# A nanobody against a DUF2314 domain-containing protein

The target is a DUF2314 domain-containing protein from unclassified Caudoviricetes: MLRQKISFINGEEMNRLHPATFEIPSENFRRNVPDGAYVKVGLKKEGEMSERFWAKVTKSRVVDGNIRYEAEVSNDLVFYNYKFGDKIGFGPENVLGYTEN

The starting nanobody, numbered sequentially rather than by an antibody scheme, is: QVQLVESGGGLVQAGGSLRLSCAASGSISNIYAMGWYRQAPGKQREVVATSFSGGSTYYADSVKGRFTISRDNDKNTVDLQMNNLKPEDTADYYCRALIEPSAWKLKGYWGQGTQVTVSS

In silico complex, binder last:
Amino acid sequence: MLRQKISFINGEEMNRLHPATFEIPSENFRRNVPDGAYVKVGLKKEGEMSERFWAKVTKSRVVDGNIRYEAEVSNDLVFYNYKFGDKIGFGPENVLGYTEN
Amino acid sequence: QVQLVESGGGLVQAGGSLRLSCAASGSISNIYAMGWYRQAPGKQREVVATSFSGGSTYYADSVKGRFTISRDNDKNTVDLQMNNLKPEDTADYYCRALIEPSAWKLKGYWGQGTQVTVSS
Repeated sequence: MLRQKISFINGEEMNRLHPATFEIPSENFRRNVPDGAYVKVGLKKEGEMSERFWAKVTKSRVVDGNIRYEAEVSNDLVFYNYKFGDKIGFGPENVLGYTEN
Repeated sequence: QVQLVESGGGLVQAGGSLRLSCAASGSISNIYAMGWYRQAPGKQREVVATSFSGGSTYYADSVKGRFTISRDNDKNTVDLQMNNLKPEDTADYYCRALIEPSAWKLKGYWGQGTQVTVSS
């Protein structure tokens, strides 16, 4: 019942801490996700399993000098109460996977 | 490699119907999504409808209630039934497939397109 803070996995941080085993897309890809592209992100919460899923980027903007993406959930989630089509926001540091072509 | 072949485009009067079909062939192992995009002269390519492997669908607001996407996983085809067509639906229609070769990557493939012209 108690809802802990849900946050996005910080892939840049995880790659820095575990460079041999935690791979992420290049900074160039993560900073230049076009509208309509699918990216993989992950949610985590203290004491719970994390869950990675695809989201469709619908808009990007610069907020206080940082790139911010708006996206729609594009998978069914199992462990978190997000539904297909829900709106979410994240940055390049949260992009764990991407679409080629 | 994956090849996509569209069919079903043509000329139709406003209020009419067309059915587009797209077949995927080649090295197909894990299709995450198949769908339709369109591009009218002088405009950016836009999504029309997408069918996801989990059964969910997306429709652009401009086509909701008029267009229906359906997918046959056995044949790796995706169809777009277009009813009550309007002149503003005139465009080149492109099939797209998203293949998931790994846990973090999608690869997109495009068809060559099929022209739909809706006359008033």

All structures and outcomes here come from a prediction model rather than measurement, and real binding may differ.

## Round 1: Y32→L and W104→V

Predicted affinity following Y32→L in CDR1 and W104→V in CDR3 turns out essentially unchanged. Leucine keeps the tyrosine's packing against target Y38 and W54 but drops its hydrogen bond to the target's S74 backbone. Valine keeps the backbone hydrogen bond with target Y98 but loses the tryptophan's packing on G97 and Y98, and binder L106 loses touch with target T99. These contacts seem dispensable here. The starting design remains the incumbent.

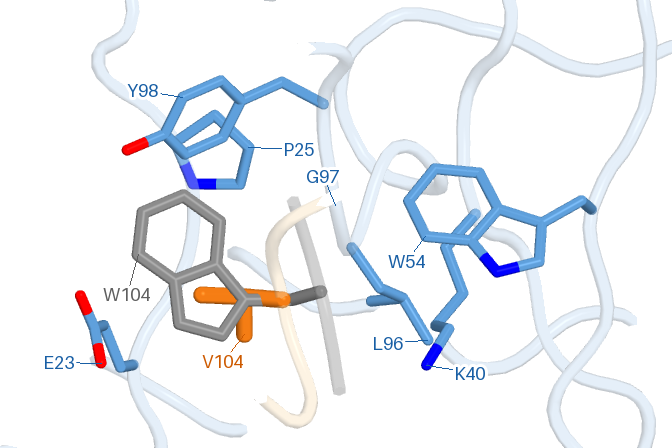
W104→V near target K40, L96, G97 and Y98, with the old side chain in gray, the new one in orange and target residues in blue. Each close-up shows one of several predicted models, with close polar atoms joined by dashes; the text counts only contacts that most of the models share.

## Round 2: Y32→N and W104→V

For the variant carrying Y32→N and W104→V, the predicted result is a large loss of binding relative to the incumbent. The model cannot place it confidently on the target. It differs from the previous variant only in having asparagine instead of leucine, so a small polar amide is probably a poor partner for the rings of target Y38 and W54. Neither swap is kept.

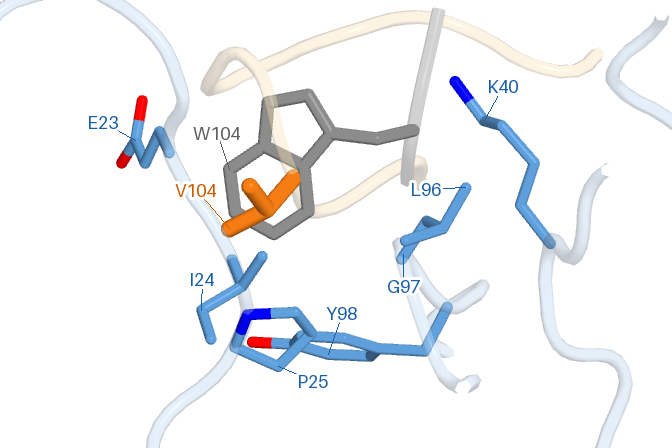
W104→V beside target K40, L96, G97 and Y98.

## Round 3: A103→E

The change is A103→E in CDR3, and the predicted verdict is stabilizing for binding. Alanine offers only a backbone hydrogen bond to target K40. Glutamate retains it and reaches target R52 to form a salt bridge, a plausible source of the gain on this positively charged patch. This variant becomes the incumbent.

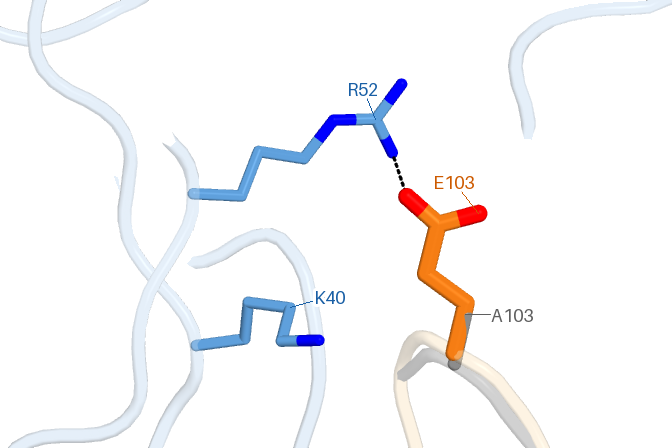
A103→E with target K40 and R52.

## Round 4: L98→W

After L98→W in CDR3, predicted affinity comes out far lower. The leucine packs against target Y38, whereas the tryptophan variant has no reliable docked arrangement. Both side chains are hydrophobic, so I suspect the indole is simply too bulky for the space. Leucine stays.

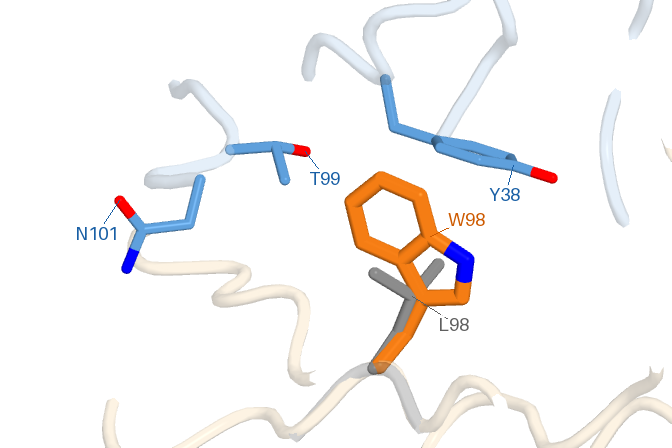
L98→W, overlaid on the earlier design's pose, near target Y38, T99 and N101.

## Round 5: L106→Y

With L106→Y in CDR3, the model predicts a severe loss of binding against the incumbent. This leucine nestles among target Y38, W54 and T99 while its backbone hydrogen-bonds with target Y98 and E100. With tyrosine, no convincing complex emerges. A rigid ring with a polar tip may not fit without displacing that backbone pairing. The swap is dropped.

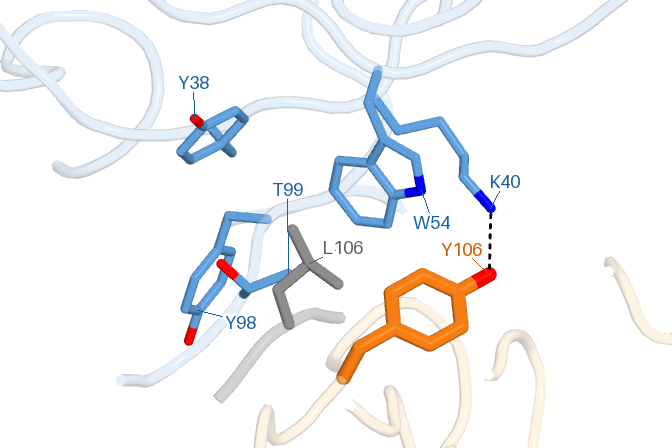
L106→Y among target Y38, W54, Y98 and T99.

## Round 6: R96→H

R96→H, at the base of CDR3, is computed to be strongly destabilizing for binding. The arginine hydrogen-bonds to the backbone of N101, the last residue of the target chain, and the histidine variant cannot be positioned with confidence. Histidine is shorter and mostly uncharged, so it probably cannot stand in for the long, positive donor. Arginine is retained.

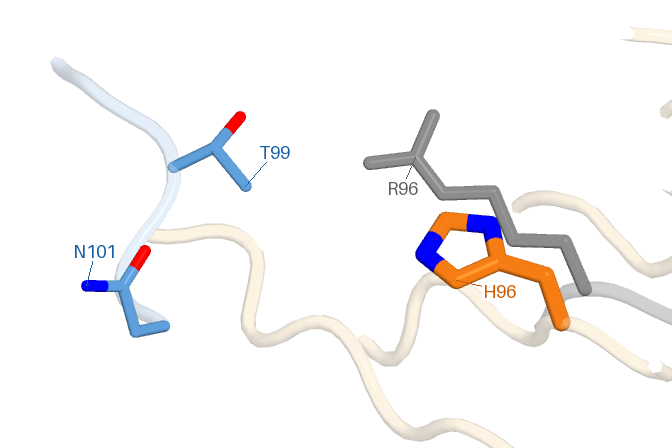
R96→H near target T99 and N101.

## Round 7: T57→D

Predicted affinity following T57→D in CDR2 stays about the same. Threonine only grazes target F84, and aspartate does likewise. The position seems too peripheral for the added charge to matter, and the incumbent stands.

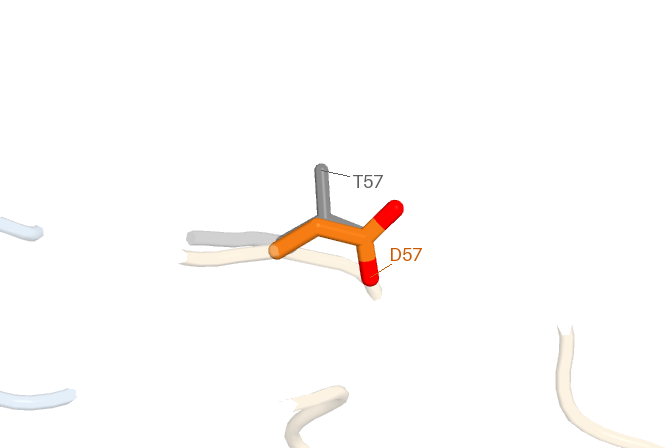
T57→D, with no target residue close enough to be drawn.

## Round 8: E100→T and L106→I

For the CDR3 pair E100→T and L106→I, modelled binding falls far below the incumbent's. Binder E100 forms a salt bridge with target K40 and a hydrogen bond to target W54, and threonine has neither its charge nor its reach. Isoleucine puts a branch right beside the backbone that pairs with the target strand. No dependable complex is found, and either swap could be responsible. Both are discarded.

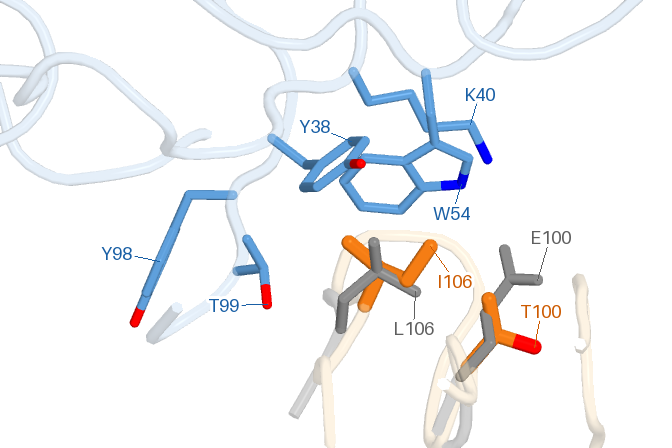
L106→I and E100→T with target Y38, K40, W54, Y98 and T99.

## Round 9: E100→L

The swap is binder E100→L alone, and the predicted verdict is strongly destabilizing for binding. Again the model finds no placement it trusts. Leucine could pack against target W54, but it cannot accept a hydrogen bond or balance the charge of target K40. That suggests the carboxylate is what matters, which would fit the threonine variant too. Glutamate stays.

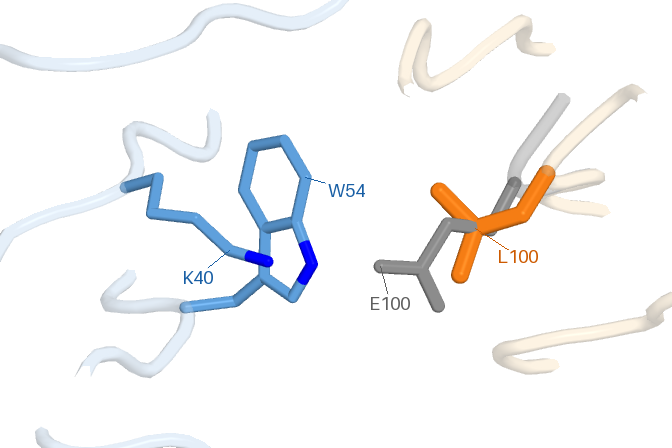
Binder E100→L, overlaid on the earlier design's pose, with target K40 and W54.

## Round 10: L106→M

Following L106→M, predicted affinity is effectively unchanged. Methionine reproduces leucine's packing on target Y38, W54 and T99, along with the backbone hydrogen bonds to target Y98 and E100. Flexible, nonpolar and close to leucine in size, it can presumably adapt where tyrosine cannot. The incumbent keeps its leucine.

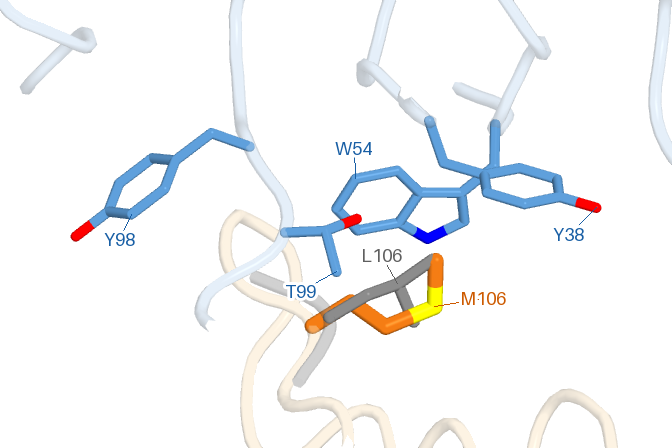
L106→M among target Y38, W54, Y98 and T99.

## Round 11: Y32→Q and E103→D

Combining Y32→Q with E103→D gives a large predicted loss of binding relative to the incumbent. There, Y32 packs on target W54 and hydrogen-bonds to the S74 backbone, while binder E103 pairs with target R52. The variant yields no trustworthy complex. Glutamine recalls the polar amide of round 2, and aspartate shortens the reach to R52, but their effects cannot be separated. Neither carries forward.

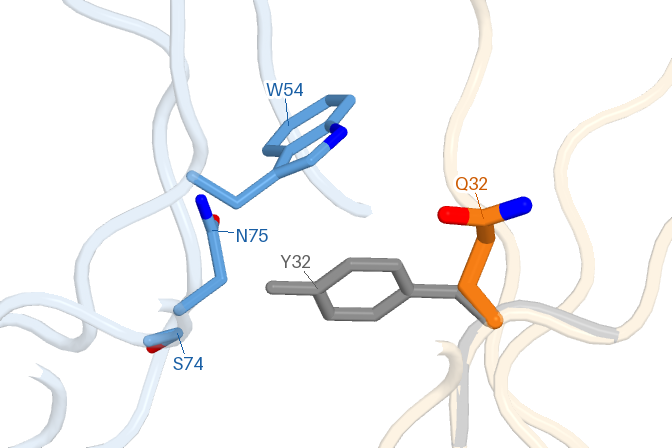
Y32→Q, overlaid on the earlier design's pose, near target W54, S74 and N75.

## Round 12: Y32→V

On its own, Y32→V is predicted to be highly destabilizing for binding. The tyrosine's contacts with target W54 and S74 give way to an uncertain placement of the whole nanobody. Since leucine is tolerated in round 1, being nonpolar is apparently not enough: valine is probably too short to cover the W54 ring. The incumbent is unchanged.

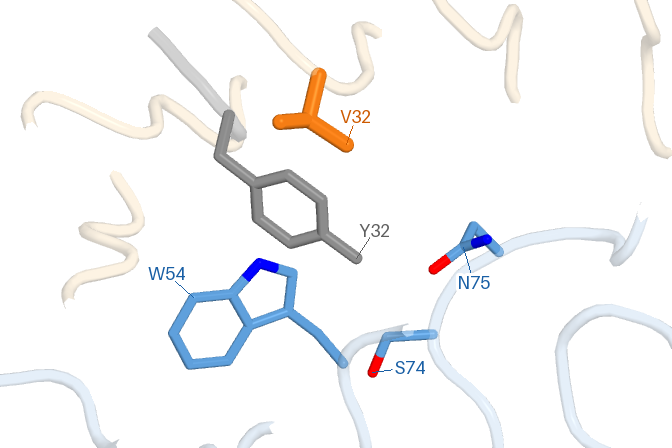
Y32→V near target W54, S74 and N75.

## Round 13: K107→Q

Predicted affinity following K107→Q in CDR3 turns out higher. The lysine merely brushes target E100 and N101, with no salt bridge despite the nearby acid. Glutamine packs against target E100 and hydrogen-bonds to its backbone. The neutral amide seems to secure the end of the strand pairing, and this design becomes the incumbent.

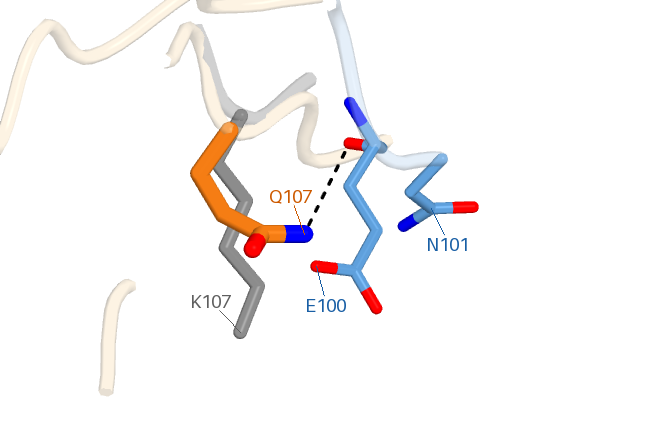
K107→Q beside target E100 and N101.

## Round 14: S56→P

For S56→P in CDR2, the predicted result is much weaker binding than the incumbent's. Serine and proline both pack on target F84, so the contacts do not explain the drop. Proline restricts the backbone and removes its amide hydrogen, which might strain the loop. It is not kept.

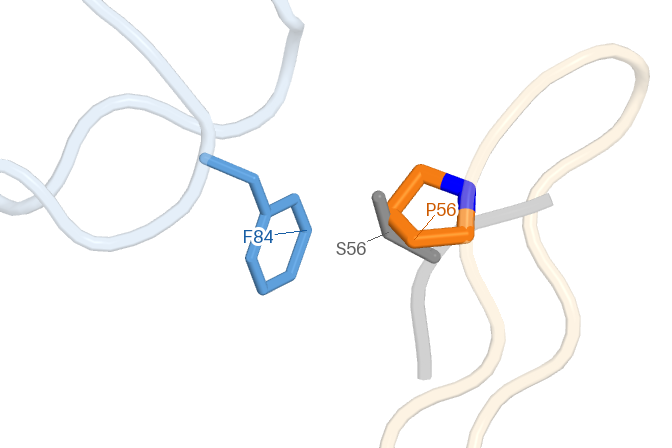
S56→P beside target F84.

## Round 15: Y32→H and Y109→F

The changes are Y32→H and, in CDR3, Y109→F, and the computed verdict is strongly destabilizing for binding. Histidine still packs on target W54, and both packs on and hydrogen-bonds to target S74. Phenylalanine loses the tyrosine's faint contact with target N101. Elsewhere, binder W104 loses the packing it has in the incumbent against target K40, R52 and L96, hinting at a shift in CDR3. Neither swap can be singled out, and both are dropped.

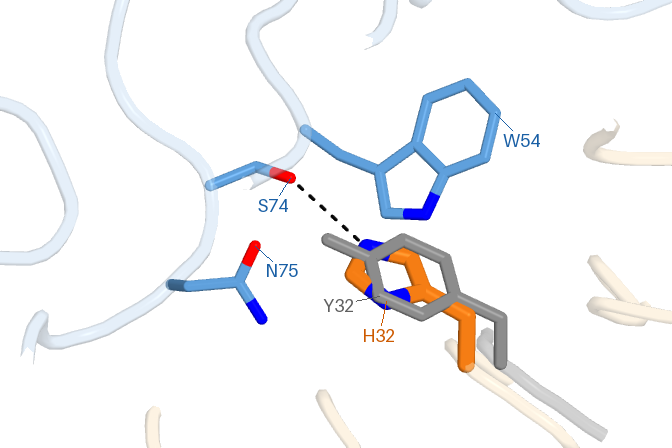
Y32→H with target W54, S74 and N75.

## Round 16: R96→G

With R96→G, predicted affinity comes out far lower. Glycine has no side chain to bond with the target's N101 backbone, and the model cannot settle on a complex. Taken with histidine, this suggests that arginine's length and charge are needed, though it may also brace CDR3 itself. Arginine stays.

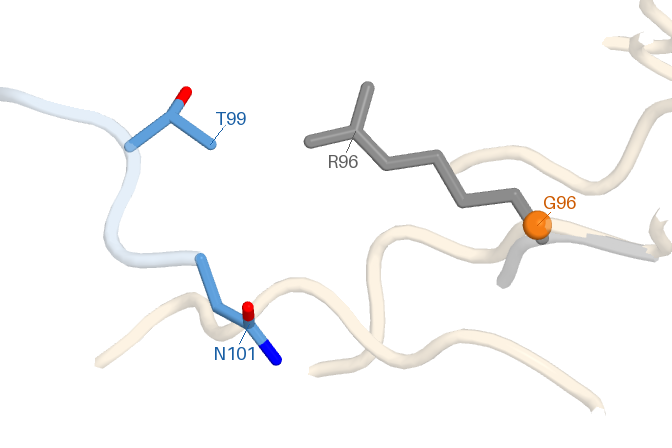
R96→G, overlaid on the earlier design's pose, near target T99 and N101.

## Round 17: Y32→F and S56→H

For Y32→F together with S56→H, the predicted result is a gain in binding over the incumbent. Phenylalanine gives up the hydrogen bond to target S74 but packs on Y38 and S74 as well as W54. Histidine keeps serine's contact with target F84 and adds a hydrogen bond to target D76. Broader nonpolar packing and the new polar link could each contribute. Both swaps enter the new incumbent.

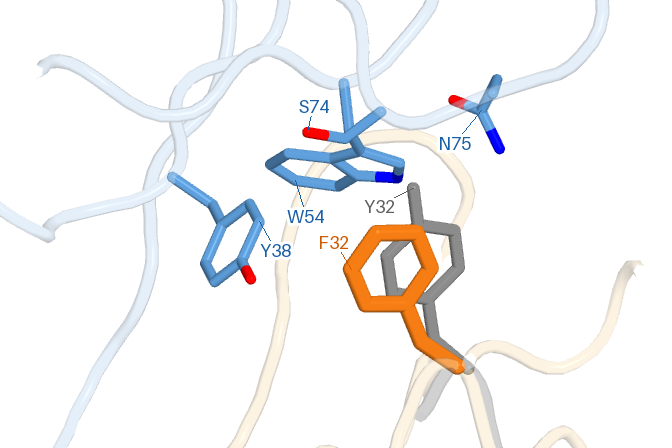
Y32→F with target Y38, W54, S74 and N75.

## Round 18: P101→V and W104→T

The CDR3 pair P101→V and W104→T is predicted to be stabilizing for binding. Neither proline nor valine at binder position 101 makes a lasting target contact. Threonine keeps the packing on target L96 and the backbone hydrogen bond with Y98, but loses tryptophan's contacts with K40 and R52. The salt bridge from binder E103 to target R52 also disappears. The contacts therefore do not explain the gain; perhaps the loop adopts its bound shape more easily. The pair carries forward in a new incumbent.

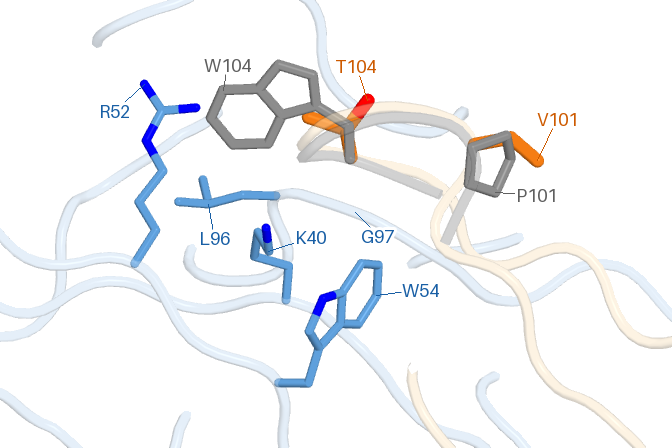
W104→T and P101→V with target K40, R52, W54, L96 and G97.

## Round 19: H56→V

Predicted affinity following H56→V turns out lower. Valine still packs on target F84 but cannot make histidine's hydrogen bond to target D76. This single swap supports a real contribution from that bond, although it does not divide the credit for round 17. Histidine stays.

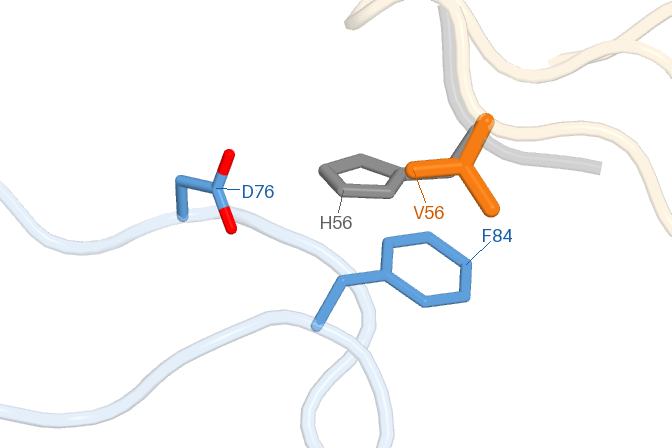
H56→V with target D76 and F84.

## What this target wants from a binder

The best design overall is the one from round 18, carrying Y32→F, S56→H, P101→V, A103→E, W104→T and K107→Q. It has a confidently modelled interface and is predicted to bind far better than the starting nanobody.

Its sequence is: QVQLVESGGGLVQAGGSLRLSCAASGSISNIFAMGWYRQAPGKQREVVATSFSGGHTYYADSVKGRFTISRDNDKNTVDLQMNNLKPEDTADYYCRALIEVSETKLQGYWGQGTQVTVSS

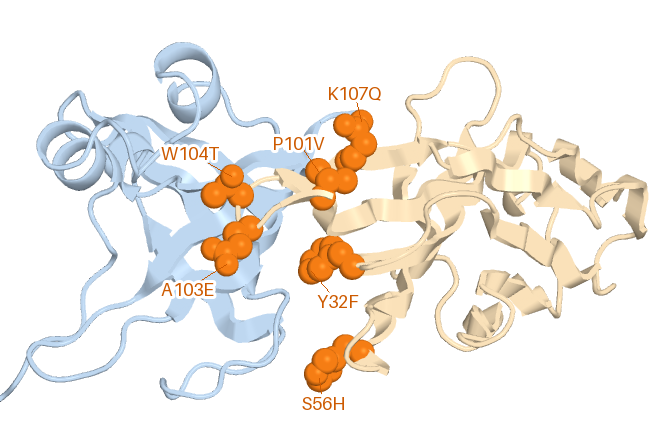
The whole final complex, with the target in pale blue, the binder in pale orange and the side chains that differ from the start as orange spheres.

The predictions favor a CDR3 that pairs backbone to backbone with the target's terminal strand: binder T104 with target Y98, L106 with target Y98 and E100, and G108 with target E100. Binder K105 adds a salt bridge to target E100, and glutamine is preferred over lysine at binder position 107. Position 104 need not be large.

Against target Y38 and W54, they favor nonpolar side chains of the proper size: phenylalanine, tyrosine or leucine at binder position 32, leucine at 98, and leucine or methionine at 106. Binder F52, never varied, links target Y38 and F84.

The favored polar partners are binder E100 for target K40 and W54, binder R96 for the target's N101 backbone, and binder H56 for target D76. Glutamate at binder position 103 helps when introduced, though its salt bridge is absent from the final model.

The predictions argue against valine or asparagine at binder position 32, bulky rings at 98 or 106, proline or valine at 56, shortening R96, and removing the charge of binder E100. Glutamine and histidine at 32 and isoleucine at 106 are also suspect, but each is seen only alongside another swap.